Side-chain swaps in a minibinder for myohemerythrin-1

The target is myohemerythrin-1 from Phascolopsis gouldii.

Target sequence: PFDIPEPYVWDESFRVFYDNLDDEHKGLFKGVFNCAADMSSAGNLKHLIDVTTTHFRNEEAMMDAAKYENVVPHKQMHKDFLAKLGGLKAPLDQGTIDYAKDWLVQHIKTTDFKYKGKL

Starting binder sequence: SRLSRAEMEAKLNAMSDEEFMDFMEAQAASPEEKGFMRMFAASMAKLMRSGKLSAKEFRATRNYARDPFLDYHYQ

A model of the two together, with the target as the first chain:
Amino acid sequence: PFDIPEPYVWDESFRVFYDNLDDEHKGLFKGVFNCAADMSSAGNLKHLIDVTTTHFRNEEAMMDAAKYENVVPHKQMHKDFLAKLGGLKAPLDQGTIDYAKDWLVQHIKTTDFKYKGKL
Amino acid sequence: SRLSRAEMEAKLNAMSDEEFMDFMEAQAASPEEKGFMRMFAASMAKLMRSGKLSAKEFRATRNYARDPFLDYHYQ
Repeated sequence: PFDIPEPYVWDESFRVFYDNLDDEHKGLFKGVFNCAADMSSAGNLKHLIDVTTTHFRNEEAMMDAAKYENVVPHKQMHKDFLAKLGGLKAPLDQGTIDYAKDWLVQHIKTTDFKYKGKL
Repeated sequence: SRLSRAEMEAKLNAMSDEEFMDFMEAQAASPEEKGFMRMFAASMAKLMRSGKLSAKEFRATRNYARDPFLDYHYQ
């Protein structure tokens, strides 16, 4: 598995080379970071869910427009992660934070990276 | 000893569609898999069992859809 950055902040190793998606990814890292910094915050959790939902919608729209060949498995990963997030309640525990940190890193570097140059 | 990336690719490519679906289900059920890979494996198995994803197309090298599994384990 790929390393989880500490501090948990987007860096150039995560770049997918679409400016809008890279900016949205930075927002996801910030959302997870803020939930980790205040695990009792229902507002931070709601914000993370909202930005993740918007990002997945935007990314999937680009995949649909490009007729990206791996769109179906990619969308299923998004759906299952949003279902996981939607089942959460603040206060969050450390295991949940660690899961979210890992998921985002592994998803970008194993799954998003497949669309580089294809959208 | 542990398979190389190339040996694992060859193993995945040699599987029947049913064997590959069983393999992904086994990954999702593994006590050693706790995070992203468990969800990935469960998600892919669900799609293949429901007919929404062809196991053959998923394993095709030119498609690269299997590569998240390989990249996770073998970087």

Every structure and every effect on binding described here is a computed prediction, not a measurement.

Trial 1. Q: Is the binder predicted to bind better with A65H/D71R? A: No, far worse. In helix 4 of the binder, Asp71 forms a salt bridge with target Lys114. Arginine reverses the charge and settles against target Phe2 and Thr110 instead, while binder Pro68 and Tyr72 lose their contacts. Position 65 has no steady contact either way, so the charge reversal is the likelier culprit. The starting design remains the parent, the best so far and the base for the next swaps.

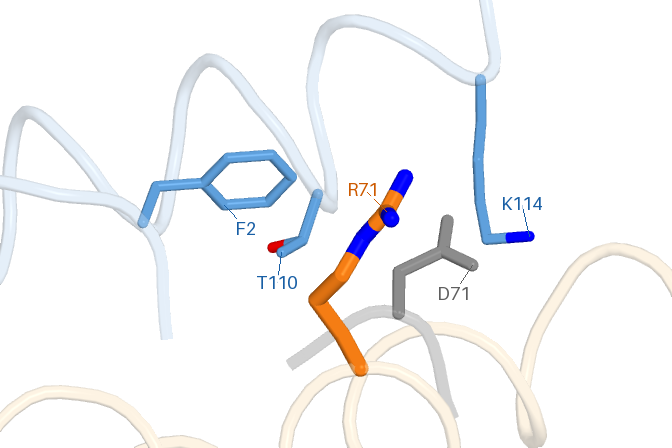
D71R beside target Phe2, Thr110 and Lys114, with the old side chain in gray, the new one in orange and target residues in blue. These views use one predicted model apiece and draw its polar contacts as dashes; the description keeps to bonds found in a majority of the models.

Trial 2. Q: How would predicted binding shift with M39L/F40I/Q75I? A: It would weaken sharply. In the parent's helix 3, Met39 nestles among target Asp80, Phe81, Tyr99 and Trp103, and Phe40 covers target Met77. At the binder's tail, Gln75 hydrogen-bonds to the backbone of target Pro1. The variant cannot be placed reliably on the target, so its contacts offer no explanation.

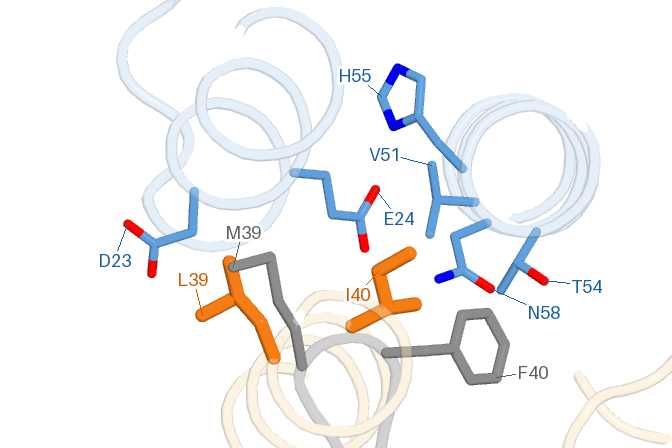
M39L and F40I, with the parent overlaid on the variant's pose, near target Asp23, Glu24, Val51 and His55.

Trial 3. Q: Is F36E/P68T modelled as a stronger or weaker binder than the parent? A: Stronger, and it becomes the new parent. The local chemistry does not explain why. Binder Glu36 keeps target Trp103 and Gln106 but gives up Met77 and His107, and sits near the like charge of target Asp102. Binder Thr68 only grazes the surface. The benefit may lie along helix 4, where binder Glu57, Thr61 and Tyr64 now reach target Val72, Pro73 and Lys114, respectively.

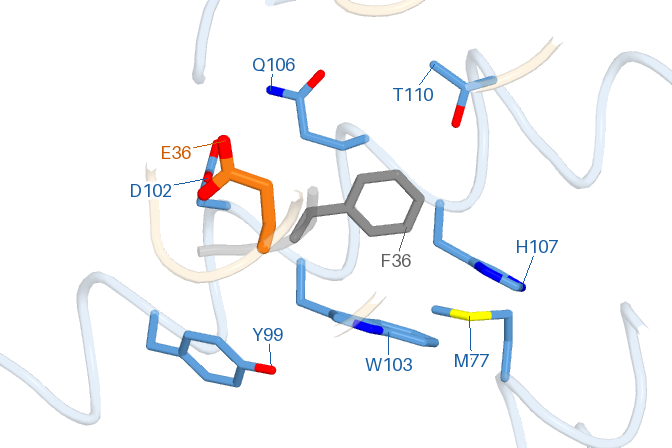
F36E among target Met77, Asp102, Trp103, Gln106 and His107.

Trial 4. Q: Could M44V/D71T boost the predicted affinity? A: No, it likely lowers it. Binder Met44 spans target Pro73 and Met77, whereas the shorter valine hardly reaches the latter. Binder Thr71 rests on target Phe2 and Thr110 but has no charge to pair with Lys114. Either loss could contribute, and the parent stays.

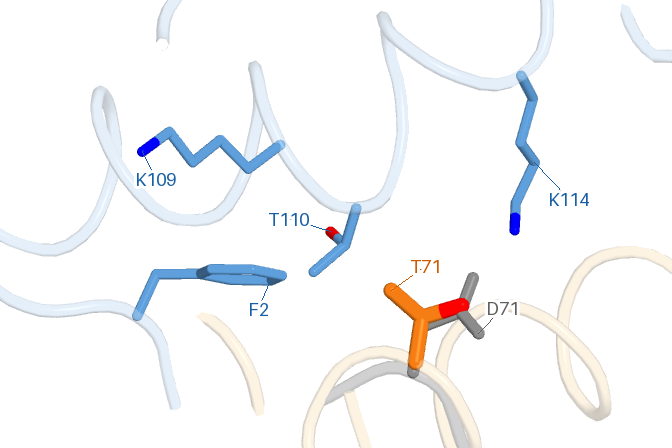
D71T with target Phe2, Lys109, Thr110 and Lys114.

Trial 5. Q: Gain, loss or no change from S43L/L47I/Q75W? A: A large predicted loss. Leucine cannot make the hydrogen bond from binder Ser43 to target Asp80, and binder Lys46 loses its salt bridge to the same aspartate. Binder Ile47 touches only target Pro73, where leucine also covers Val72 and Gln76. Binder Trp75 still holds the start of the target chain, so the damage probably lies in helix 3.

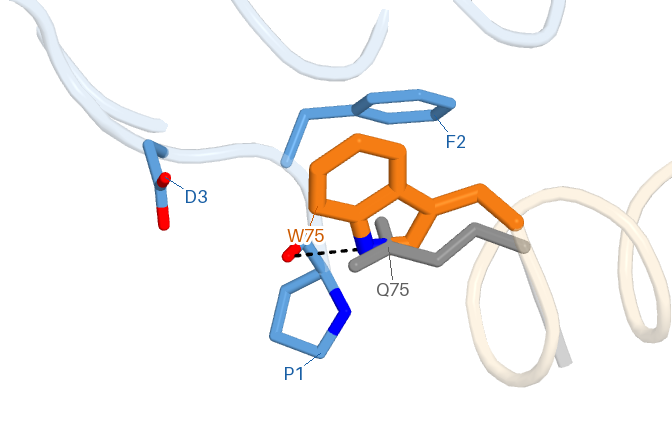
Q75W next to target Pro1, Phe2 and Asp3.

Trial 6. Q: Quick question: does L47Y/A60N improve modelled binding? A: No, it is much worse. The parent's Leu47 fits against target Val72, Pro73 and Gln76, while its Ala60 just brushes target Glu69 and Asn70. Both replacements are larger and might crowd these spots, but the variant's placement is too uncertain to tell.

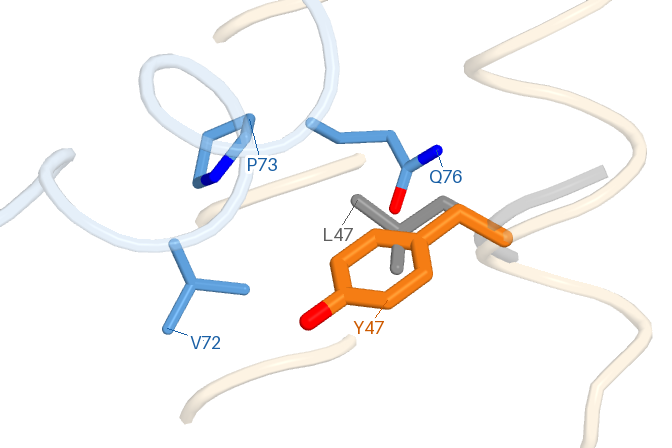
L47Y with target Val72, Pro73 and Gln76.

Trial 7. Q: Is the binder expected to bind better with D71N/Q75I? A: No, about the same, so the parent is kept. Binder Asn71 loses the salt bridge to target Lys114. Binder Ile75 gives up a hydrogen bond to the target backbone but lies against Pro1 and Phe2. New contacts from binder Tyr64 to target His74 and from binder Tyr72 to target Thr110 may compensate. The salt bridge appears dispensable in this setting.

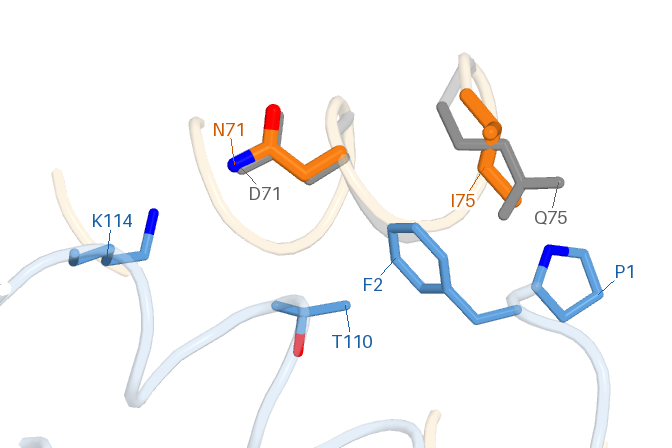
Q75I and D71N with target Pro1, Phe2, Thr110 and Lys114.

Trial 8. Q: How would computed binding shift if the binder took on S43Q/A55K? A: It would likely weaken. Binder Gln43 touches target Asp80 without serine's hydrogen bond, and the salt bridge from binder Lys46 disappears again. Binder position 55 makes no lasting contact before or after. Glutamine is polar, but it may be too long to aim a hydrogen bond at so close a partner.

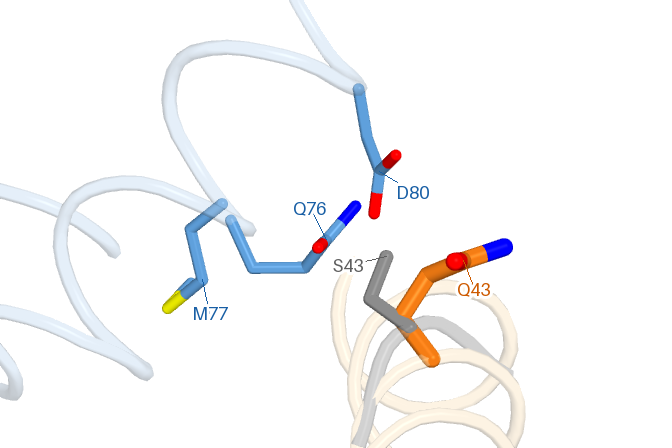
S43Q beside target Gln76, Met77 and Asp80.

Trial 9. Q: Is G35K/Y64L a stronger or weaker binder than the parent? A: Much weaker, by prediction. Binder Leu64 keeps target Asn70 and Pro73 but misses Thr111 and Lys114, which the tyrosine reaches. Binder Lys35 puts a long side chain against target Tyr99, where glycine has none. Binder Met39, Met44 and Leu47 all shed contacts, suggesting that the added bulk nudges helix 3 out of place.

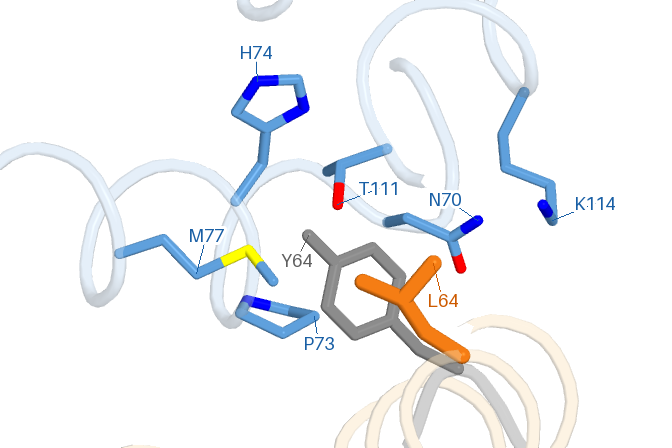
Y64L among target Asn70, Pro73, Thr111 and Lys114.

Trial 10. Q: Could E36R/M44L/Q75Y raise the modelled affinity? A: No, it falls steeply. The swapped sites look comfortable: binder Arg36 hydrogen-bonds to target His107 and Thr111, binder Leu44 keeps methionine's partners, and binder Tyr75 lies on target Pro1 and Phe2, though without a hydrogen bond. The cost may come elsewhere in helix 3, where binder Met39, Lys46 and Leu47 let go of target Phe81, Asp80 and Val72, respectively.

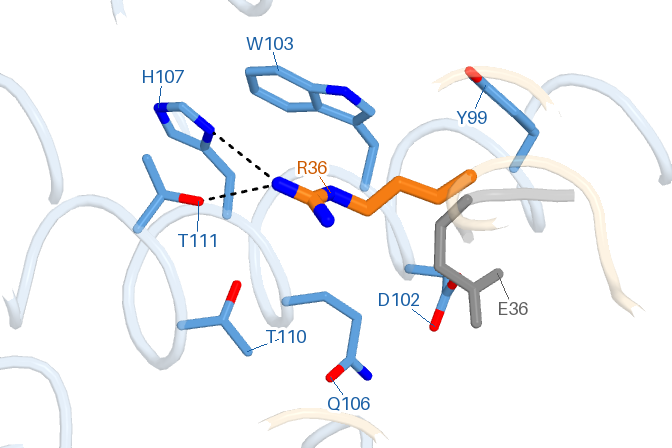
E36R with target Trp103, Gln106, His107 and Thr111.

Trial 11. Q: Gain, loss or no change from E36F/T68W/Q75P? A: A predicted loss. Binder Phe36 recovers target Met77 and His107, and binder Trp68 hydrogen-bonds to target Thr110 and Thr111. Binder Pro75 stays against target Pro1 and Phe2 but cannot donate a hydrogen bond. The contacts do not readily explain the drop, though a bulky tryptophan or a stiffened tail might.

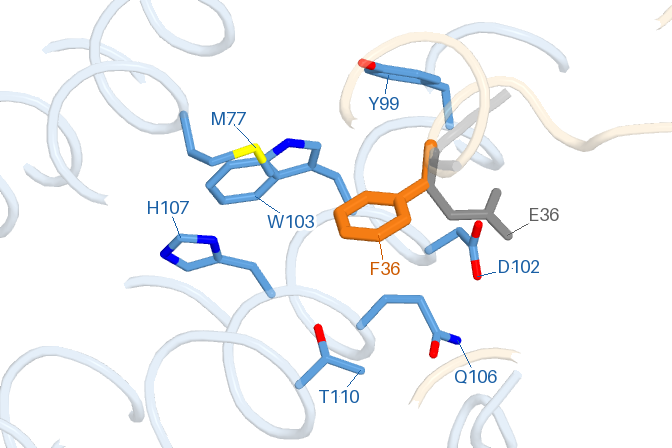
E36F among target Met77, Trp103, Gln106 and His107.

Trial 12. Q: Quick question: does G35H/E36K help predicted binding? A: No, it is far worse. The parent's Gly35 skims target Tyr99, and its Glu36 lies against target Asp102, Trp103 and Gln106. Lysine might seem a natural partner for that aspartate, but no dependable binding arrangement emerges. The result echoes the bulk at position 35 in trial 9 and the positive charge at 36 in trial 10, without separating the two.

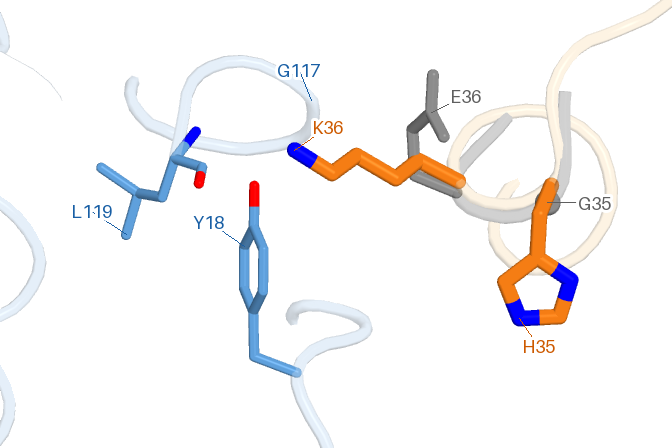
E36K and G35H, with the parent overlaid on the variant's pose, near target Tyr18, Gly117 and Leu119.

Trial 13. Q: Is the binder predicted to bind better with Y64F/Q75N? A: Yes, better, and both swaps carry forward. Binder Phe64 keeps target Asn70, Pro73, Thr111 and Lys114 and adds Met77, so a ring without the hydroxyl may suit this partly greasy patch. The shorter Asn75 moves the binder tail's hydrogen bond from the backbone of target Phe2 to that of Pro1 and touches both residues. Either swap could be responsible.

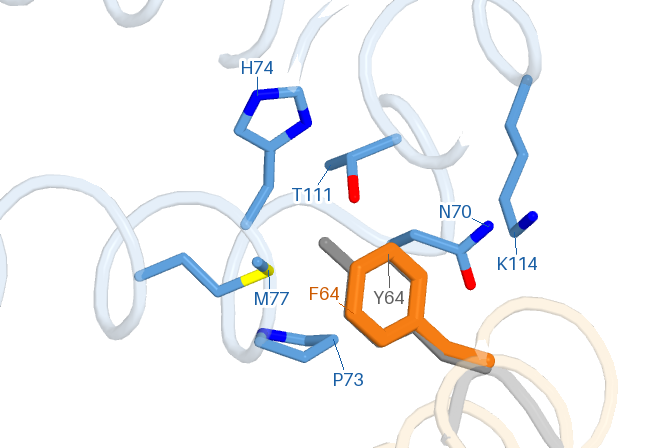
Y64F with target Asn70, Pro73, Met77, Thr111 and Lys114.

Trial 14. Q: How would modelled binding shift with E36F/F40M/S43T? A: It would probably strengthen slightly, making this the new parent. Binder Phe36 regains target Met77 and His107, and binder Met40 takes over the old ring's contact with that methionine. Binder Thr43 keeps the hydrogen bond to target Asp80 and, with its extra methyl group, also presses against Gln76, Met77 and Asp80. E36F is also part of the loss in trial 11, so its own contribution is unclear.

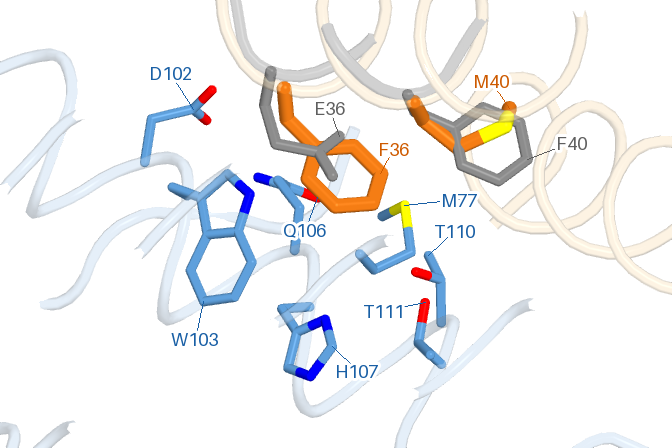
E36F and F40M near target Met77, Trp103, Gln106 and His107.

Trial 15. Q: Is M39F/S54D expected to bind more strongly or more weakly than the parent? A: Neither, it is about on par, and the parent stands. Binder Phe39 holds target Asp80, Phe81 and Trp103, trading Lys84 and Tyr99 for Met77. This looks like an even exchange between large hydrophobic side chains. Binder position 54, in a loop, has no steady partner as either serine or aspartate.

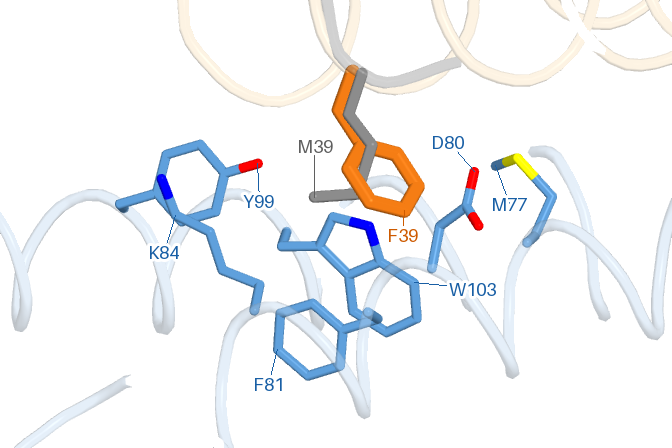
M39F among target Met77, Asp80, Phe81, Lys84, Tyr99 and Trp103.

Trial 16. Q: Could M40F/F64L/Y72F boost the computed affinity? A: No, it likely stays level, and the swaps are not kept. Binder Phe40 still meets target Met77, and binder Phe72 meets target Pro1 and Gln106 just as tyrosine does. Binder Leu64 loses target Met77 and Lys114, while binder Asp67 picks up that lysine. Leucine is tolerated here, which casts more suspicion on G35K in trial 9.

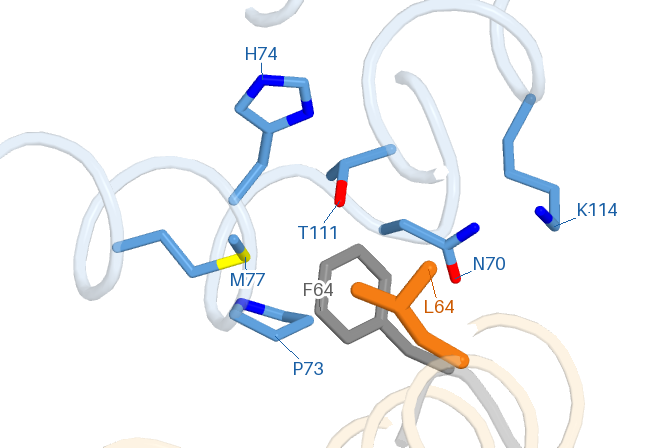
F64L beside target Asn70, Pro73, Met77, Thr111 and Lys114.

Trial 17. Q: Gain, loss or no change from G35F/E57I/N75V? A: A large predicted loss. Binder Ile57 keeps glutamate's contact with target Val72, and binder Val75 stays on target Pro1 and Phe2 but loses the hydrogen bond. Binder Phe35 leans on target Tyr99, while binder Met39 leaves target Phe81 and binder Thr43 loses its packing against target Met77 and Asp80. Bulk at position 35 may again be shifting helix 3, even though binder Lys46 recovers its salt bridge.

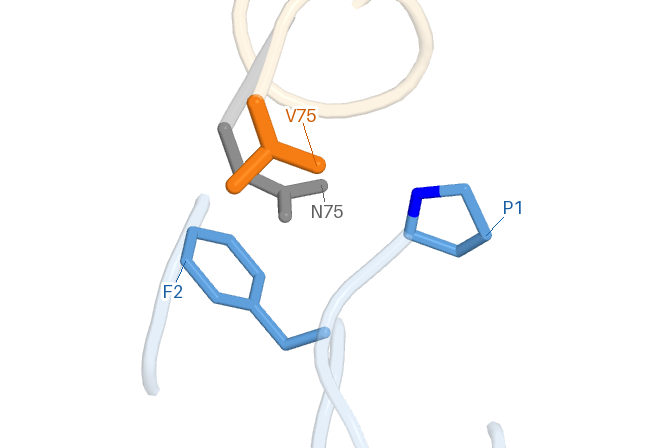
N75V next to target Pro1 and Phe2.

The best design overall comes from trial 14. It differs from the start by F40M/S43T/Y64F/P68T/Q75N and is predicted to bind far better.

Final binder sequence: SRLSRAEMEAKLNAMSDEEFMDFMEAQAASPEEKGFMRMMAATMAKLMRSGKLSAKEFRATRNFARDTFLDYHYN

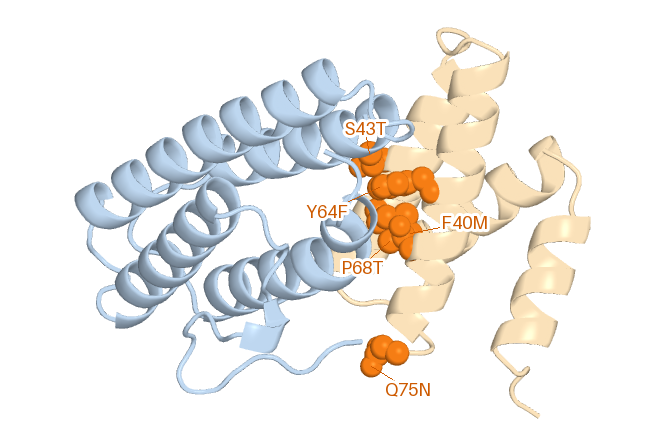
The whole final complex, with the target in pale blue, the binder in pale orange and side chains that differ from the start as orange spheres.

What does this target want from a binder? Every trial combines swaps, so preferences at single positions are inferences. The predictions favor a hydrophobic face on binder helix 3, covering target Pro73, Met77, Phe81 and Trp103: methionine or phenylalanine at 39 and 40, methionine at 44 and leucine at 47. Phenylalanine fits at 36, though glutamate also serves. At 43 they favor a small hydroxyl side chain, threonine or serine, that can hydrogen-bond to target Asp80.

On binder helix 4, they favor phenylalanine at 64, with leucine tolerated, alongside Thr68 and an aromatic ring at 72. Binder Asp71 pairs with target Lys114, although asparagine can pass there. At the tail, the best design uses Asn75 to hydrogen-bond to the start of the target chain.

The predictions disfavor variants with a large residue in place of binder Gly35, a positive charge at 36 or 71, a longer side chain at 43, or isoleucine or tyrosine at 47. New contacts at a swapped site seem to be worth little when the rest of helix 3 loses its fit.